The target is a GNAT family acetyltransferase from Succinatimonas.

Target sequence: MIEIVDVTDNDLVDMARIESASIVHESRSDGYAPSIEELISLWGNRFLFKSHKAYLLKENGAAKGMMGMQLPLKKGIITALYIDPQFFRMGYGKLLVAKAEQVVVANGGNSLVVEVQKHNFRAQEFYKRLQFVETKVKFTHLIELKKELV

Starting minibinder sequence: VDIDDYSPEEAIFLLREELADLKVALRKAQEGLYRGVTDEDKDEFLRQADKYLSSVIENYESGRLPAMTPEDAERFKAFRAKVREVQRERAAAR

Modelled complex:
């Protein structure tokens, strides 16, 4: 049974573990990754603001993916989307994006944006398959992708 | 960060996060630009970083960021100085 749940204090370790593992996996040889303790602190500070939300995807009680987002005014911004590397290619990312869309619509919003590194072609293709459209380039290395929600 | 979309306190929190991300991006750009990205790409990154940092500093100095501390402002100014130093080093090496 797949469930997508709001992150609670008890879930911060699992969320940070998934994010850390995904960053290490994607960073490849450059060696940069924040520690689990740094990620827990970062998310704890973000949750001081009502605009920040985070979700875990659990399958049979096991956390396998995470998504962080902001909801300033009526728009949504995906700030993090990571799948535990052991469980890639199982459609979990699509489910987490669908959750983000659902949250934005429930708040009365009509758009969802995400920023992706220009060299991360897999992430760009993933969002484009979900009907996100490139809107601009920032700092030459970041691409903003946007989906209008009905 | 669109500072008008957030409370003053939230805006500075997000700007601090963007500064940290920009520092990482500069490190990666220096490593990547050095190894295969065009000189034009690296110069454009530095130009956009300077423009962004100058905009934040100007907003602070004009009172549009009331929750930003002088210590925060010094951090943004210090990084802008670093960006400009890298620009000068690249110009001297060409």
């Amino acid at each position: 049974m797949i469930e997508i749940v709001d992150v609670t204090d008890n879930d911060l370790v699992d969320m940070a573990r998934i994010e850390s593992a995904s960053i290490v996996h994607e960073s490849r040889s450059d060696g940069y990754a924040p520690s689990i303790e740094e990620l827990i602190s970062l998310w704890g500070n973000r949750f001081l603001f009502k605009s920040h939300k985070a979700y875990l995807l659990k399958e049979n009680g096991a956390a396998k993916g995470m998504m962080g987002m902001q909801l300033p005014l009526k728009k949504g911004i995906i700030t993090a989307l990571y799948i535990d590397p052991q469980f890639f290619r199982m459609g979990y990312g699509k489910l987490l994006v669908a959750k983000a869309e659902q949250v934005v619509v429930a708040n009365g919003g009509n758009s969802l944006v995400v920023e992706v590194q220009k060299h991360n072609f897999r992430a760009q293709e993933f969002y484009k398959r979900l009907q996100f459209v490139e809107t601009k380039v920032k700092f030459t290395h970041l691409i903003e992708l946007k989906k209008e929600l009905v | 960060v669109d500072i008008d979309d957030y409370s003053p306190e939230e805006a500075i929190f997000l700007l601090r996060e963007e500064l940290a991300d920009l520092k990482v991006a500069l490190r990666k750009a220096q490593e990547g630009l050095y190894r295969g990205v065009t000189d034009e790409d690296k110069d454009e990154f530095l130009r956009q970083a300077d423009k962004y940092l100058s905009s934040v500093i100007e907003n602070y100095e004009s009172g549009r960021l009331p929750a930003m501390t002088p210590e925060d402002a010094e951090r943004f100014k210090a990084f802008r100085a670093k960006v400009r130093e890298v620009q000068r080093e690249r110009a001297a090496a060409r």

Every structure and outcome here comes from computation, and none from a laboratory measurement.

Problem: If you change the binder's arginine 35 to proline, what do you expect for binding?

Solution: A predicted improvement. Arg35, in a loop, has no lasting contact with the target, whereas proline rests against target His119. Elsewhere, binder Glu10 gains a hydrogen bond to target His52, and binder Leu33 meets target Tyr32. Proline's rigid ring may hold the loop in a useful shape. This mutant becomes the template, the best design so far, on which further replacements are made.

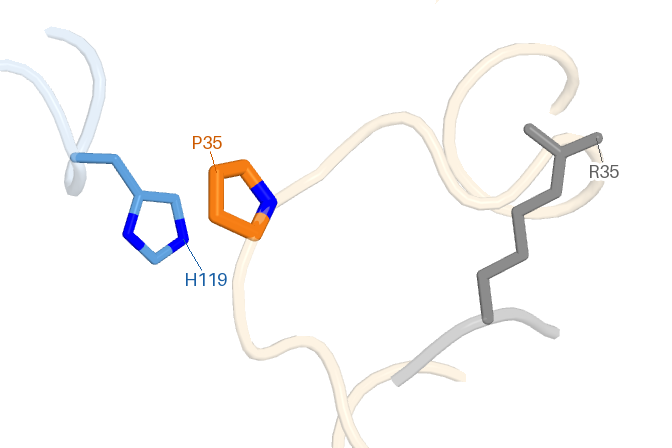
Arginine 35 to proline beside target His119, with the old binder laid onto the new pose, the old side chain gray, the new one orange and the target blue. Only one of the repeated predictions is pictured each time, with dashes for its possible hydrogen bonds; some don't hold up in repeat predictions, and the text doesn't count them.

Problem: Changing the binder's glutamate 17 to lysine gives a better predicted binder than the template. Agree or disagree?

Solution: Disagree; it is predicted to bind worse. Glu17, in the first helix, forms a salt bridge with target Arg46. Lysine puts a positive charge beside that positive arginine, probably turning attraction into repulsion. Glu17 stays.

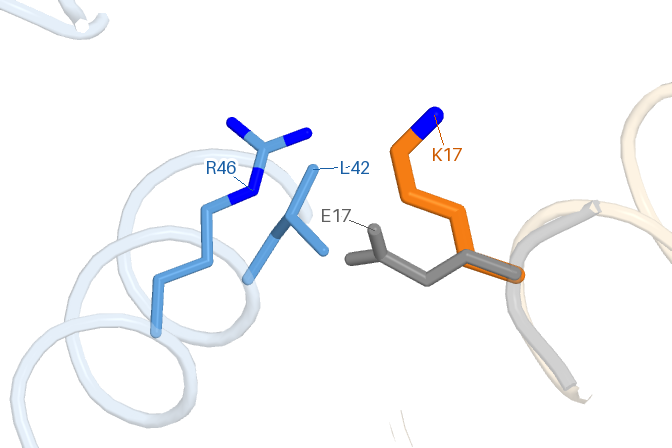
Glutamate 17 to lysine, with target Leu42 and Arg46.

Problem: Is changing the binder's alanine 49 to isoleucine predicted to strengthen or weaken binding?

Solution: It is predicted to strengthen it. Ala49, in the second helix, only grazes target Phe139, while isoleucine packs against it. The larger hydrophobic side chain likely fills space beside the aromatic ring. Ile49 joins the template.

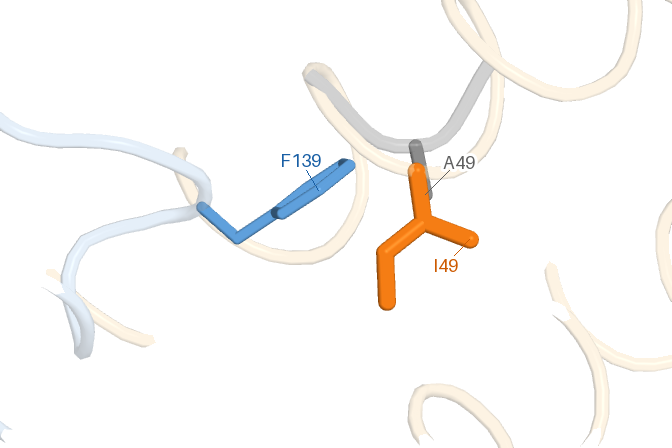
Alanine 49 to isoleucine, with target Phe139.

Problem: With the binder's glutamate 10 changed to valine, does the mutant outperform the template in modelled binding?

Solution: No, it is predicted to do far worse. Glu10, in the first helix, lies against target Phe49 and hydrogen bonds to target Ser51 and His52. Valine's side chain cannot make such bonds, a plausible cause, though the mutant has no reliable placement from which to read contacts. Glu10 is kept.

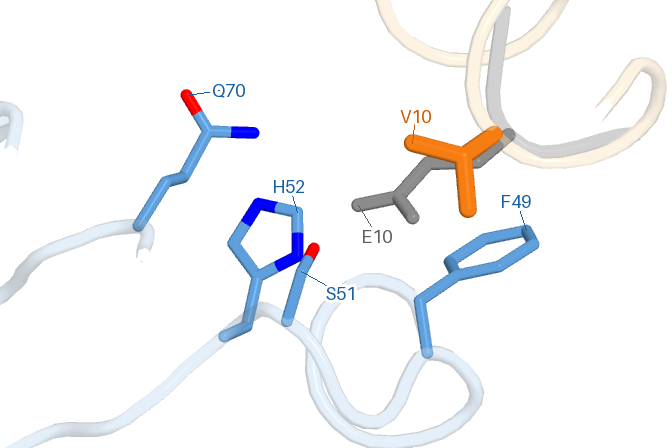
Glutamate 10 to valine, laid onto the template's pose, with target Phe49, Ser51, His52 and Gln70.

Problem: What would you anticipate from changing the binder's glutamate 10 to histidine?

Solution: Essentially no change in predicted binding. Histidine gives up the bond to target Ser51 but still meets Phe49 and bonds to His52. Taken with valine, this suggests that the position needs reach and hydrogen bonding more than negative charge. The template keeps glutamate.

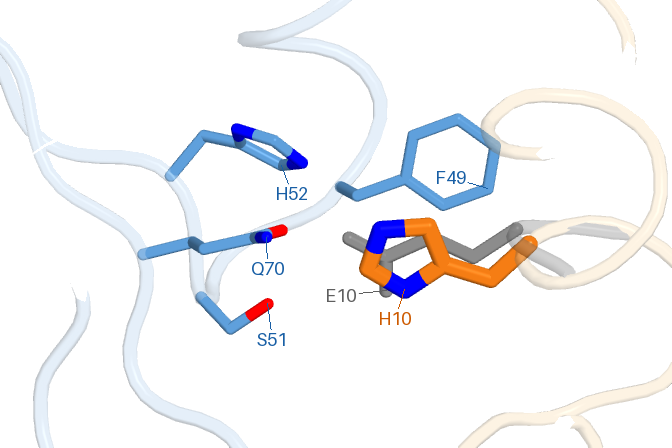
Glutamate 10 to histidine, with target Phe49, Ser51, His52 and Gln70.

Problem: Changing the binder's phenylalanine 45 to isoleucine improves predicted binding. Agree or disagree?

Solution: Disagree; modelled binding is worse. From the second helix, Phe45 touches target Phe139 and His141, whereas isoleucine touches Thr140 instead. Hydrophobicity alone seems insufficient, and a broad ring may be better at spanning those aromatic neighbours. Phe45 remains.

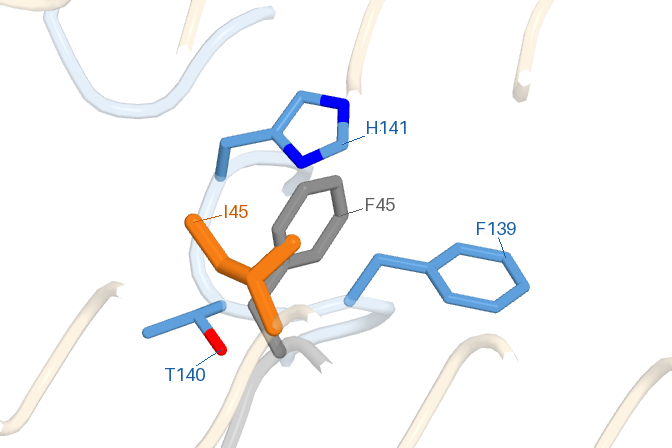
Phenylalanine 45 to isoleucine, with target Phe139, Thr140 and His141.

Problem: Is changing the binder's aspartate 5 to glutamate expected to strengthen or weaken binding?

Solution: Neither; predicted binding stays about the same. In this loop, either acid leans on target Leu73 and forms a salt bridge with Lys75, so the extra length appears to add nothing. The template retains Asp5.

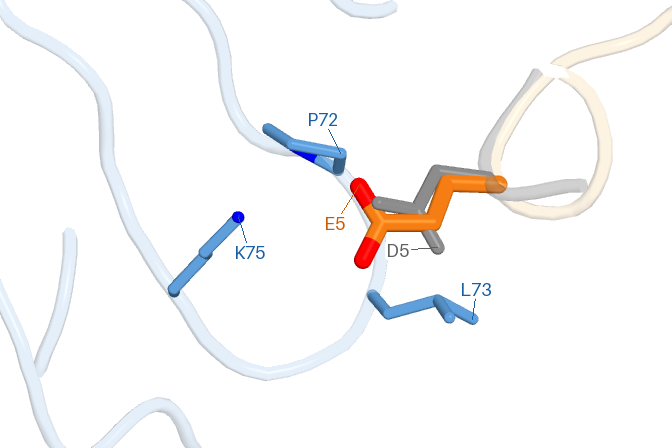
Aspartate 5 to glutamate, with target Pro72, Leu73 and Lys75.

Problem: Does changing the binder's glutamate 17 to tyrosine give a mutant that outperforms the template?

Solution: No, it is predicted to underperform. Both residues contact target Leu42, but the salt bridge to target Arg46 becomes a hydrogen bond from a neutral side chain. Since lysine also falls short, negative charge seems to be what matters here. Glu17 stays.

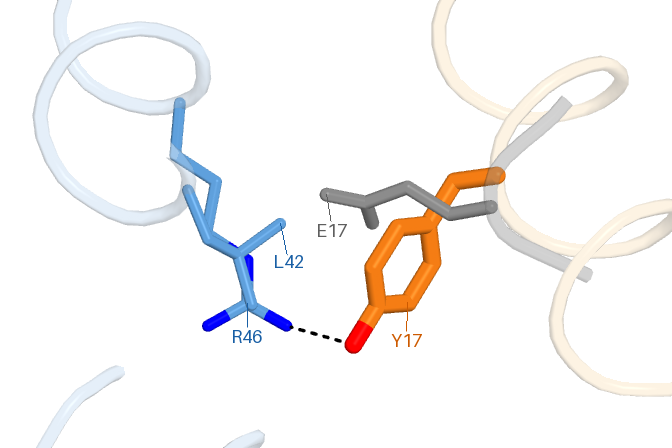
Glutamate 17 to tyrosine, with target Leu42 and Arg46.

Problem: If you change the binder's leucine 14 to histidine, what do you expect?

Solution: A decline in predicted binding. Either residue, in the first helix, only brushes target His52 and Gln70, and binder Tyr6 even gains a hydrogen bond to that glutamine. The contacts do not explain the decline. Leu14 is retained.

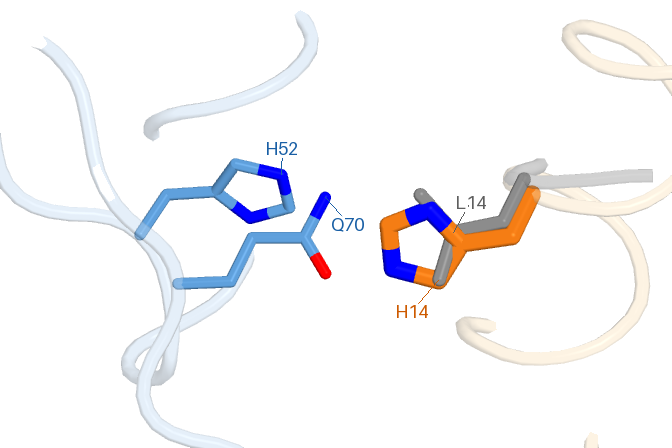
Leucine 14 to histidine, with target His52 and Gln70.

Problem: Changing the binder's glutamine 48 to glutamate makes a better predicted binder. Agree or disagree?

Solution: Disagree; the predictions are about equal. In the second helix, both residues lie against target Phe139 and hydrogen bond to its backbone. Their shared shape apparently counts for more than charge. The template is unchanged.

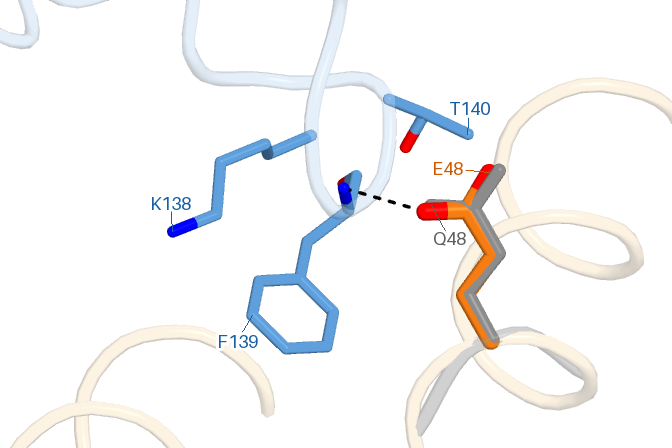
Glutamine 48 to glutamate, with target Lys138, Phe139 and Thr140.

Problem: Is changing the binder's tyrosine 34 to alanine predicted to strengthen or weaken binding?

Solution: It is predicted to weaken it. Tyr34 reaches from the loop to target His119 and His141, while alanine holds no consistent contact. A methyl group is probably too small to stand in for a ring against these histidines. Tyr34 stays.

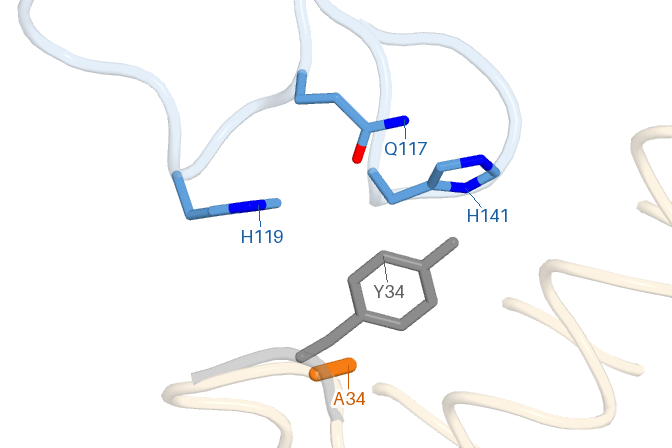
Tyrosine 34 to alanine, with target Gln117, His119 and His141.

Problem: With the binder's glutamate 31 changed to tryptophan, does the mutant outperform the template?

Solution: No, its computed binding is far worse. Glu31, in the first helix, both presses against target Tyr32 and hydrogen bonds to it. Tryptophan may be too bulky and unable to reproduce that bond, but its modelled position on the target is too uncertain to confirm this. Glu31 is kept.

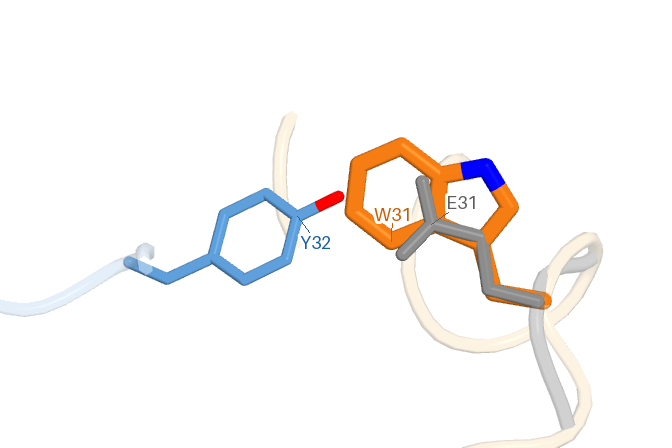
Glutamate 31 to tryptophan, laid onto the template's pose, with target Tyr32.

Problem: What would you anticipate from changing the binder's valine 24 to phenylalanine?

Solution: A predicted decline. This first-helix position touches target Tyr32 either way, but with phenylalanine present, binder Lys28 and Leu33 lose their packing against that tyrosine. The larger ring seems to crowd out its neighbours. Val24 remains.

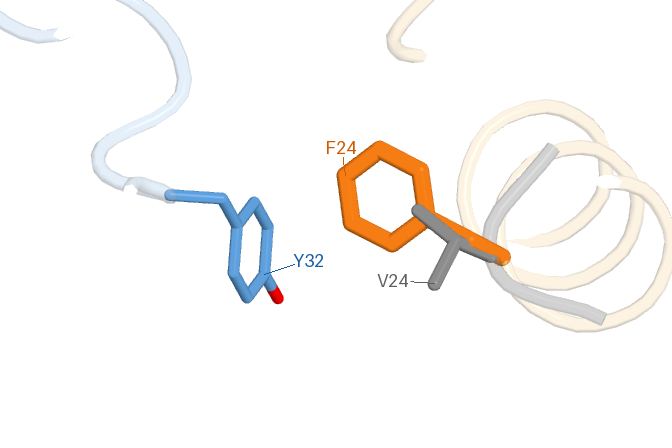
Valine 24 to phenylalanine, with target Tyr32.

Problem: Changing the binder's valine 37 to tryptophan improves on the template. Agree or disagree?

Solution: Agree, it is predicted to bind better. Val37, in the loop, has no stable partner on the target, whereas tryptophan reaches target Thr140 and His141. Nearby contacts shift too. Binder Asp41 takes over from Glu44 against target Thr140, and binder Phe45 gains a backbone hydrogen bond to that threonine while losing contact with target His141. The broad ring plausibly covers surface that valine cannot reach. Trp37 enters the template.

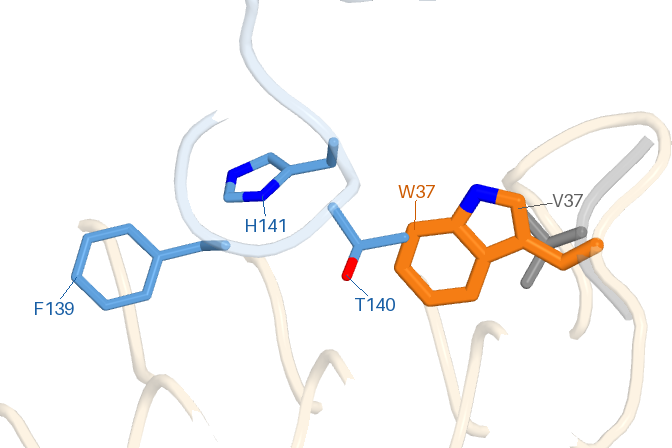
Valine 37 to tryptophan, with target Phe139, Thr140 and His141.

Problem: Is changing the binder's glutamate 9 to aspartate expected to strengthen or weaken binding?

Solution: Neither; predicted binding is much the same. From the first helix, either acid merely skims target Phe49, so shortening it probably sacrifices little. Glu9 stays.

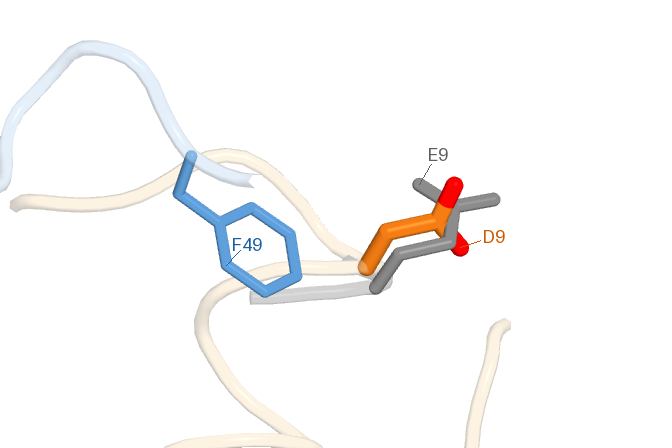
Glutamate 9 to aspartate, with target Phe49.

Problem: Now that the template carries Trp37, does changing its glutamine 48 to glutamate give a mutant that outperforms it?

Solution: No, they are predicted to perform alike. Here Gln48 simply rests on target Phe139. Glutamate keeps that contact and adds hydrogen bonds to the backbone of target Phe139 and Thr140. The cost of drawing a charged group out of water may offset those bonds. Gln48 is retained.

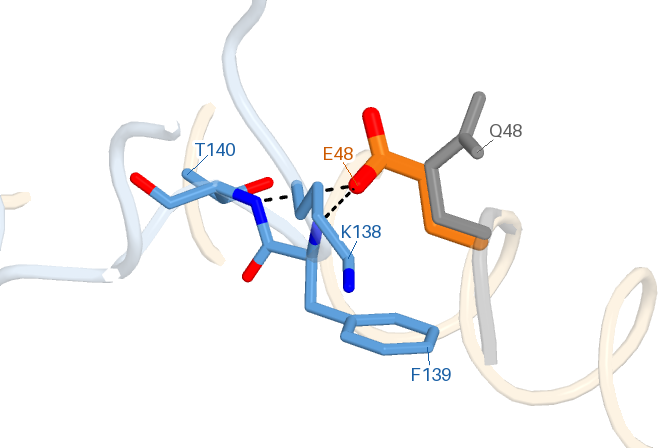
Glutamine 48 to glutamate, beside target Lys138, Phe139 and Thr140.

The best design in the series combines arginine 35 to proline, alanine 49 to isoleucine and valine 37 to tryptophan. Its predicted binding is far better than that of the starting design, and its interface is modelled with confidence.

Final sequence: VDIDDYSPEEAIFLLREELADLKVALRKAQEGLYPGWTDEDKDEFLRQIDKYLSSVIENYESGRLPAMTPEDAERFKAFRAKVREVQRERAAAR

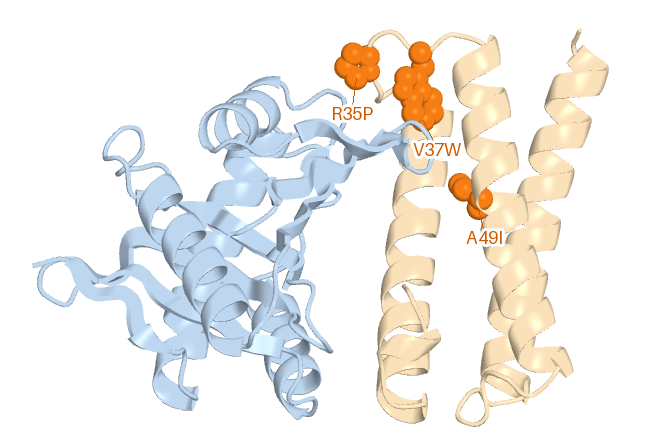
The whole final complex, with the target pale blue, the binder pale orange and the side chains that differ from the start as orange spheres.

The predictions favor a binder that covers the target's Phe139, Thr140, His141 and His119 with rings and hydrophobic side chains. Binder Phe45, Ile49, Leu22 and Tyr52 gather around the phenylalanine, while Tyr34, Pro35 and Trp37 bring the loop against the histidines. At the polar sites, they favor an acid at binder position 17 facing target Arg46, glutamate or histidine at position 10 bonding to target His52, and glutamate at position 31 bonding to target Tyr32, with a compact valine at position 24 alongside.

Conservative replacements at binder positions 5, 9 and 48 make little predicted difference. The predictions argue against removing or reversing the charge at 17, giving up hydrogen bonding at 10, losing the aromatic rings at 34 and 45, placing bulky rings at 24 or 31, and exchanging Leu14 for histidine.